The target is a DUF4325 domain-containing protein from Leptospira, and the sequence used here may represent just one domain of it. The site of interest lies where strands meet helices, on a surface that mixes hydrophobic side chains with lysines and other polar residues.

The target sequence is: MVLKLLDYVSNGSSAMEGNEIFEILLNLLETNENISISFKGLGAVSSSFVNSAFIRLLDKYSFNEIQKRIKFIDTLKIHNNLIKQRFQFETSTRLTNTKV

The binder is a nanobody (VHH), which starts as: QVQLQESGGGLVQAGGSLRLSCAASGGTSSINDMGWFRQAPGKEREFVAASLWRGGSTYYADSVRGRFTISRDNAKNTVYLEMNSLKPEDTAVYYCAAARDDPFGVEDESEYDFWGQGTQVTVSS

Residues are numbered sequentially along each chain, without an antibody numbering scheme. All structures and binding effects here come from computer modelling rather than measurement.

In the starting model, CDR3 makes most of the contacts. Binder Phe104 sits among target Phe63, Ile66, Gln67, Phe72 and Phe87, and pairs its backbone with that of Phe72. Binder Val106 rests on target Lys71 and Ile73, while binder Asp108 and Ser110 engage target Lys84. From CDR2, Leu52 lies against target Lys71 and Tyr59 against target Ile73. Each step below makes substitutions in the running best, initially this design, and is compared with it.

We begin with p.Asn32Leu + p.Gly105Leu, which is predicted to bind far more tightly. Binder Gly105, in CDR3, only grazes target Phe72. Leucine there reaches Phe72, Asn80, Ile83 and Lys84, and binder Asp108 gains a contact with Asn80. Filling an empty space beside aromatic and aliphatic groups buries hydrophobic surface, a plausible source of the gain. Position 32, in CDR1, has no lasting contact as either residue, though an indirect contribution cannot be excluded. Both leucines enter the running best.

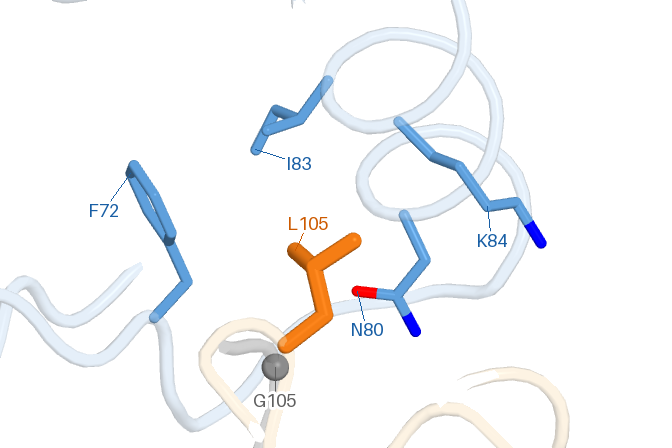
The p.Gly105Leu substitution is shown beside target Phe72, Asn80, Ile83 and Lys84, with the old side chain in gray, the new one in orange and target residues in blue. The close-ups each come from a single predicted structure, whose polar contacts are dashed; the description keeps to bonds found in a majority of the models.

The next step, p.Pro103Trp + p.Leu105His, underperforms badly in silico. The model cannot place this variant reliably, so we can reason only from what is replaced. Binder Pro103 hydrogen-bonds through its backbone to target Lys71, and Leu105 occupies the space beside target Phe72 and Ile83. Tryptophan adds considerable bulk to CDR3, while histidine brings a polar ring to a largely hydrophobic spot. Either could be responsible, and neither is kept.

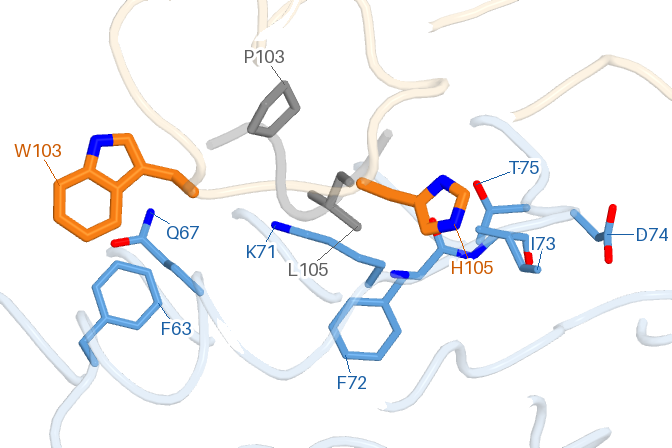
The p.Pro103Trp + p.Leu105His variant is overlaid on the earlier design's pose, near target Phe63, Gln67, Lys71, Phe72 and Ile73.

With p.Val106Asn + p.Asp108Ser, the nanobody is expected to be a much weaker binder. No dependable pose emerges here either. In the running best, Val106 covers target Lys71 and Ile73 and makes a backbone hydrogen bond with Phe72, while binder Asp108 touches target Asn80 and forms a salt bridge with Lys84. Asparagine is a poor match for a nonpolar patch, and serine has no charge to offer a lysine, but the two effects cannot be separated. The pair is discarded.

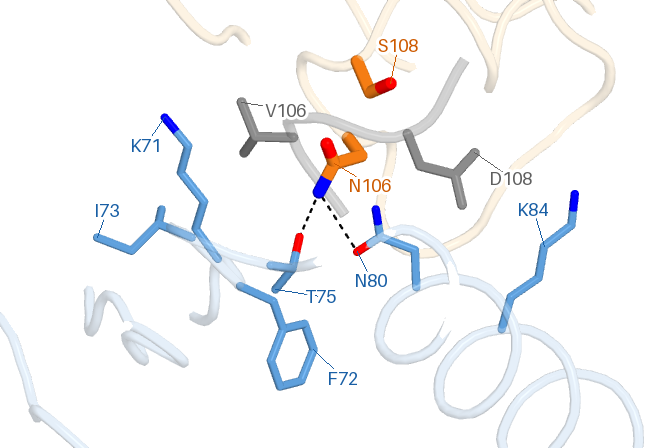
The p.Val106Asn + p.Asp108Ser substitutions are shown with target Lys71, Phe72, Ile73, Asn80 and Lys84.

In CDR2, p.Gly55Ser + p.Ser57Arg leaves predicted binding essentially unchanged. Neither original residue holds a steady contact, and nor does Ser55. The long Arg57 side chain just brushes target Met1, Asn34 and Ser36, and a salt bridge appears between binder Asp102 and target Lys71. New contacts in a model do not always amount to an advantage. The running best stays as it is.

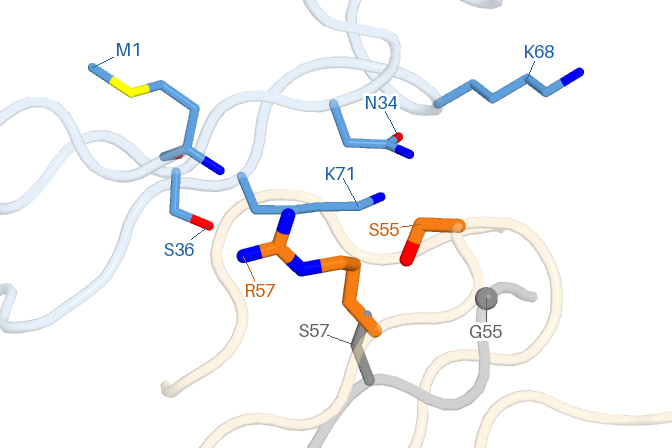
The p.Gly55Ser + p.Ser57Arg substitutions are shown with target Met1, Asn34, Ser36, Lys68 and Lys71.

Back in CDR3, p.Pro103Thr + p.Asp108Trp performs about the same as the running best in silico. Threonine preserves the backbone hydrogen bond to target Lys71. Tryptophan lies against target Asn80 and Lys84, giving up the salt bridge, and binder Ser110 loses its hydrogen bond to that lysine. However, binder Glu111 now pairs with Lys84, and binder Arg54 and Asp102 settle against target Lys68 and Gln67, respectively. Such compensation may explain why Asp108 is replaceable here. Neither substitution is adopted.

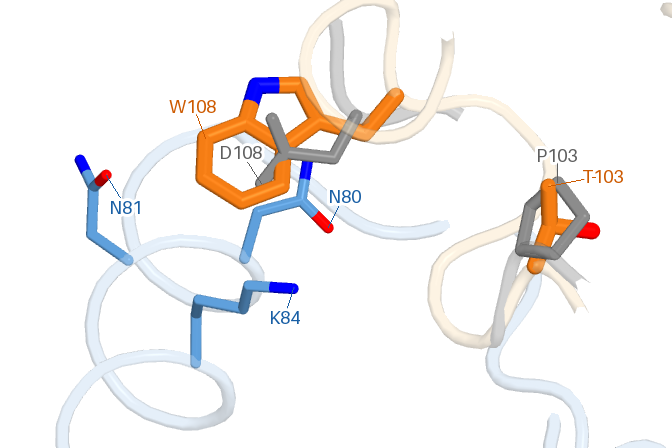
The p.Pro103Thr + p.Asp108Trp substitutions are shown with target Asn80, Asn81 and Lys84.

Now consider p.Tyr59Trp + p.Leu105Pro, which is predicted to bind far worse. Its position on the target is uncertain. Binder Tyr59 normally rests on target Ile73, where a larger ring may not fit. Proline at 105 lacks leucine's reach toward target Phe72 and Ile83, and it constrains the backbone between two residues that hydrogen-bond to the target's strand. That makes it a likely culprit, although an unproven one. Both original residues stay.

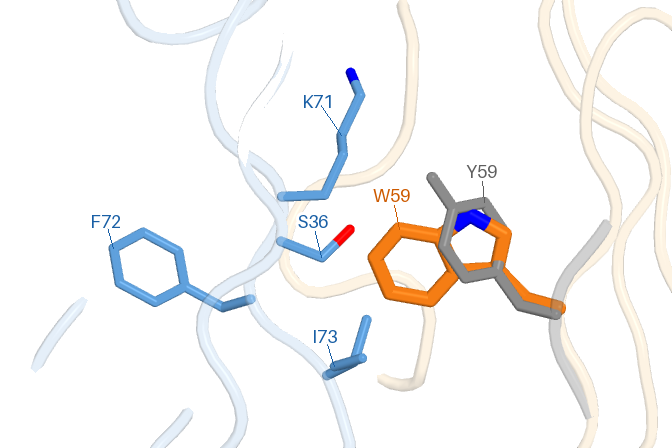
The p.Tyr59Trp substitution is shown with the variant superposed on the earlier design's pose, near target Ser36, Lys71, Phe72 and Ile73.

The variant p.Arg54Ser + p.Glu107Asp is predicted to bind more weakly. Binder Arg54, in CDR2, sits near the similarly charged target Lys68, and serine leaves that position without a regular partner. In CDR3, Glu107 hydrogen-bonds to the backbone of target Asp74 while lying close to its negative charge. The shorter Asp107 keeps that bond, avoids the close approach and adds hydrogen bonds to target Thr75 and Asn80. Both changes look helpful on paper, so the contacts do not explain the result. The variant is set aside.

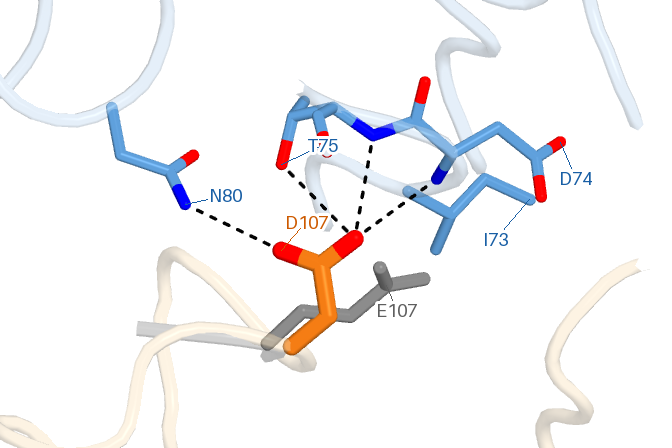
The p.Glu107Asp substitution is shown with target Ile73, Asp74, Thr75 and Asn80.

For p.Pro103Ala + p.Val106Ala, the prediction is much weaker binding. The model finds no convincing arrangement for the complex. Alanine can in principle make the same backbone bonds to target Lys71 and Phe72, but it cannot cover Lys71 and Ile73 as binder Val106 does, and it restrains the loop less than proline. Lost packing, added flexibility or both may be at work. Neither alanine is retained.

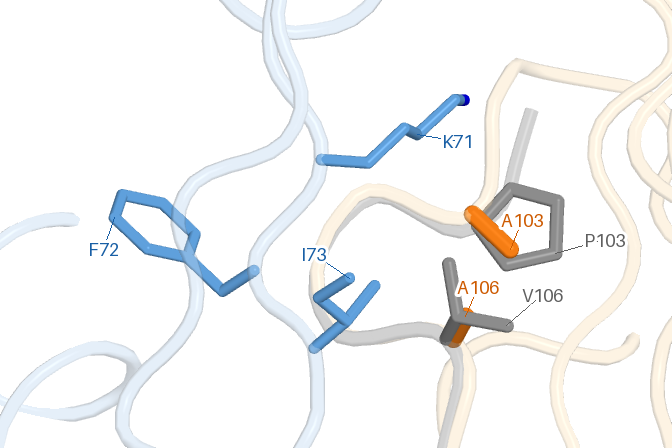
The p.Pro103Ala + p.Val106Ala substitutions are shown with target Lys71, Phe72 and Ile73.

Next, p.Tyr59Gln + p.Leu105Ala underperforms the running best in silico. Binder Gln59 still touches target Ile73 and adds a hydrogen bond to Asp74, and binder Trp53 comes to rest on target Lys71. Ala105, however, reaches only target Asn80, losing Phe72, Ile83 and Lys84. The added contacts seem unable to make up for the vacated space, though losing the tyrosine ring may also matter. The running best is unchanged.

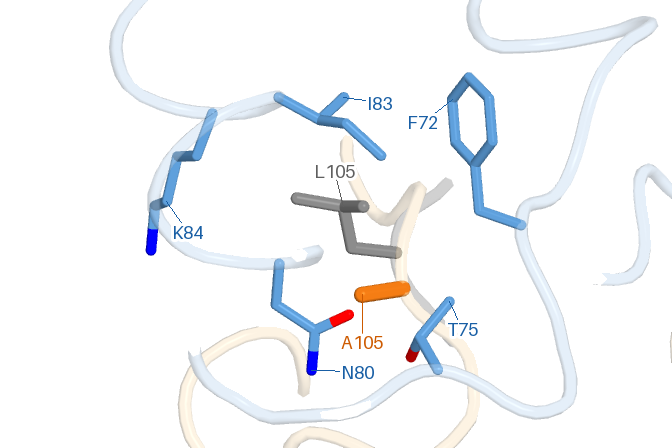
The p.Leu105Ala substitution is shown with target Phe72, Thr75, Asn80, Ile83 and Lys84.

The combination p.Ser57Arg + p.Phe104Tyr is expected to be a stronger binder. Where Ser57 had no steady partner, binder Arg57 lies against target Asn34, although it also approaches the positive charge of Lys71. Binder Tyr104 keeps the backbone pairing with target Phe72 and the contacts with Phe63, Gln67, Phe72 and Phe87, but loses Ile66. Arg57 made no clear difference alongside Ser55, which points tentatively to the tyrosine. Its hydroxyl makes no evident hydrogen bond, so the reason remains open. Both substitutions are carried forward.

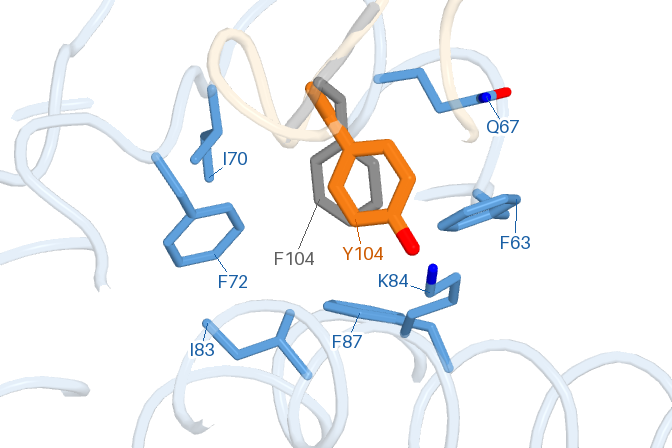
The p.Phe104Tyr substitution is shown with target Phe63, Gln67, Ile70, Phe72, Ile83, Lys84 and Phe87.

Applied to this new running best, p.Tyr104Phe + p.Leu105Gly is predicted to bind far more weakly. Both positions return to their starting residues. Binder Phe104 keeps the ring's contacts and adds target Ile66 and Ile83, but Gly105 only skims target Phe72 and Asn80. Small gains elsewhere, binder Arg54 against target Lys68 and binder Glu107 bonding to the backbone of target Thr75, do not rescue it. This mirrors the first step and supports a major role for leucine, although the ring changes too. Tyr104 and Leu105 stay.

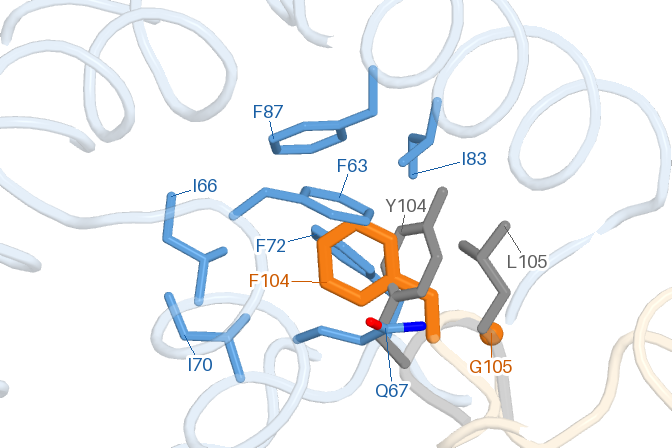
The p.Tyr104Phe + p.Leu105Gly substitutions are shown with target Phe63, Ile66, Gln67, Ile70, Phe72, Ile83 and Phe87.

Turning to p.Leu52Phe + p.Pro103Val, we find that it outperforms the running best in silico. Binder Phe52 lies on target Lys71 as leucine did, and Val103 keeps the backbone hydrogen bond to the same lysine. The differences appear around them. Binder Arg54 packs against target Lys68, and the backbone of binder Asp102 bonds to target Gln67. Binder Tyr59 trades its contacts with target Ser36 and Lys71 for hydrogen bonding to Asp74, while binder Glu107 leaves target Ile73. A flat ring suits lysine's aliphatic stem, and valine favors an extended backbone, so either may help the loops settle. Both join the running best.

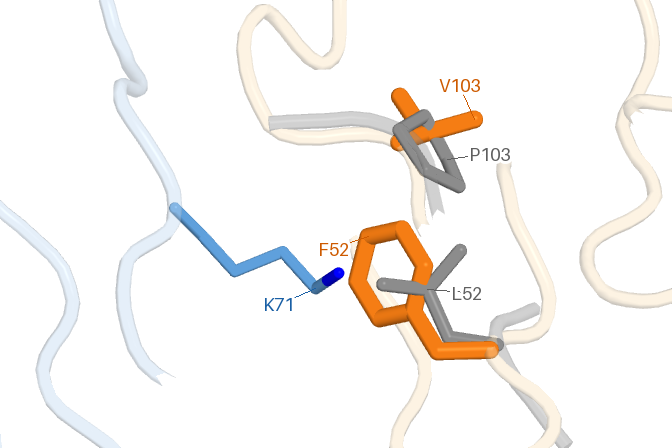
The p.Leu52Phe + p.Pro103Val substitutions are shown with target Lys71.

Although both substitutions preserve charge, p.Arg54Lys + p.Asp102Glu is expected to be a far weaker binder. Binder Lys54 loses arginine's contact with target Lys68. In CDR3, Glu102 still touches Lys68, but it loses both the packing and the backbone hydrogen bond that Asp102 made with target Gln67. Side-chain length and shape appear to matter at this edge of the site, beyond charge alone. The pair is not kept.

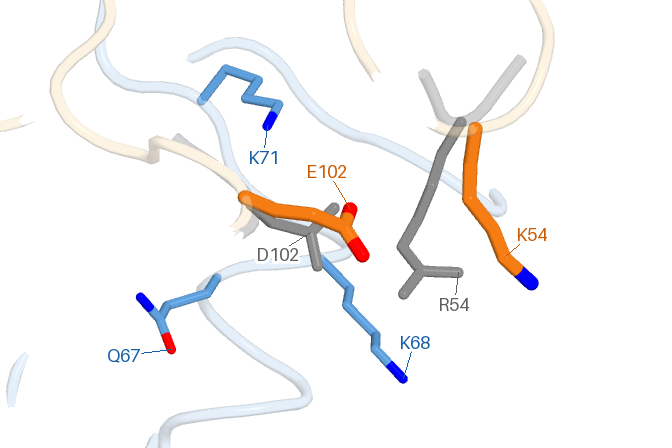
The p.Arg54Lys + p.Asp102Glu substitutions are shown with target Gln67, Lys68 and Lys71.

With p.Tyr59Glu + p.Leu105Met, the design is predicted to bind much worse. Binder Glu59 stays on target Ile73 and bonds to Ser36, but loses tyrosine's hydrogen bonds to Asp74, an acidic residue unlikely to welcome another carboxylate. Met105 retains target Phe72, Asn80 and Ile83 but not Lys84, and its flexible chain may fit less snugly than branched leucine. Binder Asp102 also loses its bond to target Gln67, while framework Asp62 gains packing against target Lys40. The blame cannot be apportioned, and neither change is adopted.

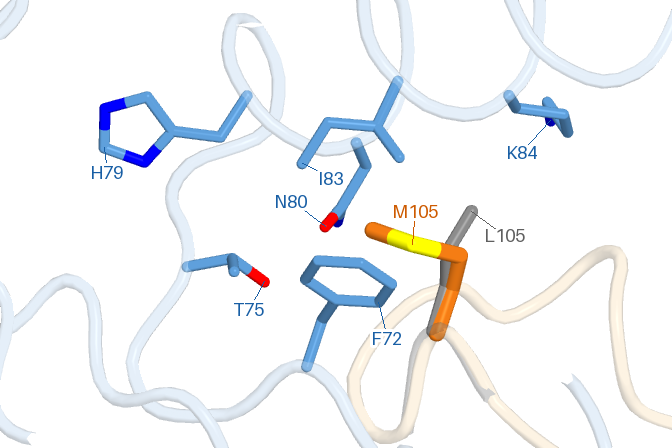
The p.Leu105Met substitution is shown with target Phe72, Thr75, His79, Asn80, Ile83 and Lys84.

The step p.Asp102Pro + p.Tyr104Phe gives a variant predicted to bind more weakly. Binder Pro102 still touches target Gln67 and Lys68, but the backbone hydrogen bond to Gln67 disappears. Binder Phe104 adds target Ile66 and Ile70 to its neighbors, and binder Arg54 no longer brings its charge close to target Lys68, yet these apparent benefits are not enough. The result fits a preference for Asp102, for Tyr104 or for both, and both remain.

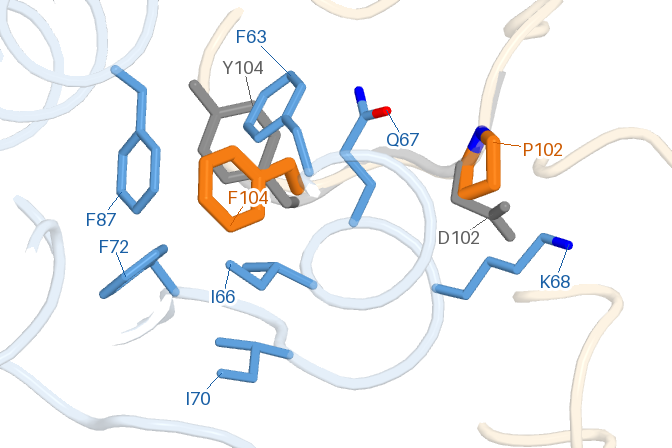
The p.Asp102Pro + p.Tyr104Phe substitutions are shown with target Phe63, Ile66, Gln67, Lys68, Ile70, Phe72 and Phe87.

In silico, p.Phe52Tyr + p.Leu105Phe underperforms by a wide margin. No trustworthy pose is available to inspect. Tyrosine adds a hydroxyl to the binder ring that covers target Lys71, while phenylalanine puts a broad, rigid ring where leucine fits among target Phe72, Asn80, Ile83 and Lys84. Crowding at 105 is plausible, but the hydroxyl could contribute. The running best is retained.

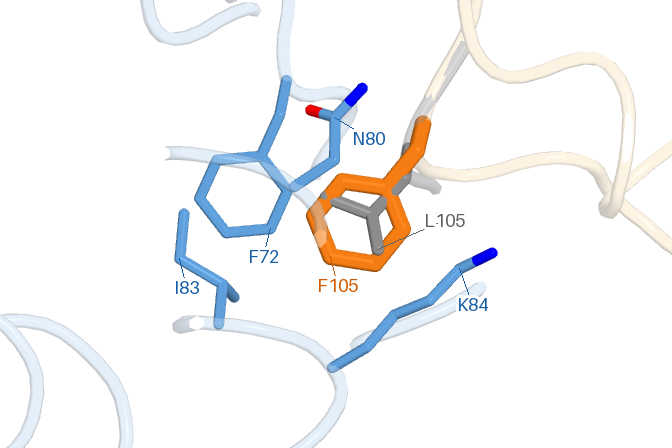
The p.Leu105Phe substitution is shown with target Phe72, Asn80, Ile83 and Lys84.

The best design overall therefore carries p.Asn32Leu + p.Leu52Phe + p.Ser57Arg + p.Pro103Val + p.Phe104Tyr + p.Gly105Leu. It is predicted to bind far more tightly than the starting nanobody, and its interface is modelled with confidence.

Its sequence is: QVQLQESGGGLVQAGGSLRLSCAASGGTSSILDMGWFRQAPGKEREFVAASFWRGGRTYYADSVRGRFTISRDNAKNTVYLEMNSLKPEDTAVYYCAAARDDVYLVEDESEYDFWGQGTQVTVSS

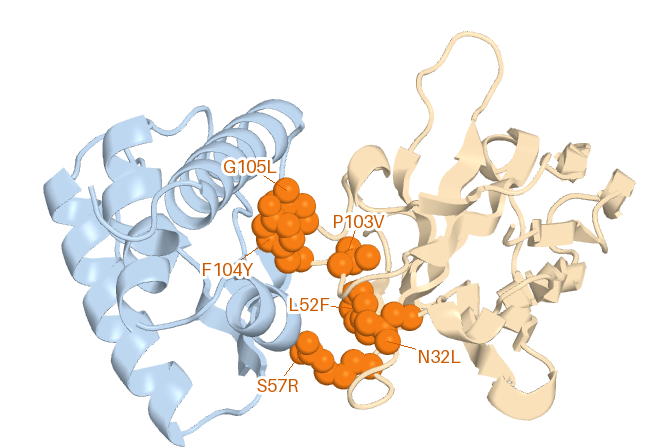
The whole final complex is shown with the target in pale blue, the binder in pale orange and the side chains that differ from the start as orange spheres.

What does this target want from a binder? Above all, the predictions favor a CDR3 that pairs its backbone with target Phe72 and packs side chains around it. Binder position 104 offers an aromatic ring, probably best as tyrosine, to target Phe63, Gln67 and Phe87. Position 105 favors leucine against target Phe72, Asn80, Ile83 and Lys84, and position 106 favors valine over target Lys71 and Ile73. Position 103 bonds through its backbone and accommodates proline, threonine or valine.

Around that core, the favored binder has Phe52 on target Lys71, Tyr59 at target Ile73 and Asp74, and Arg54 and Asp102 at target Lys68 and Gln67. Acidic residues meet the surrounding target lysines: binder Asp33 pairs with Lys71, Glu44 with Lys77, Asp62 with Lys40 and Asp108 with Lys84. Of these, only Asp108 is varied, and it appears replaceable when a neighbor takes over its salt bridge.

The predictions discourage shrinking position 105 or giving it a ring or methionine, making 106 smaller or polar, and replacing Arg54, Tyr59 or Asp102, even with similar residues. Because every step changes two positions, these preferences are inferences, and the best supported is leucine at 105.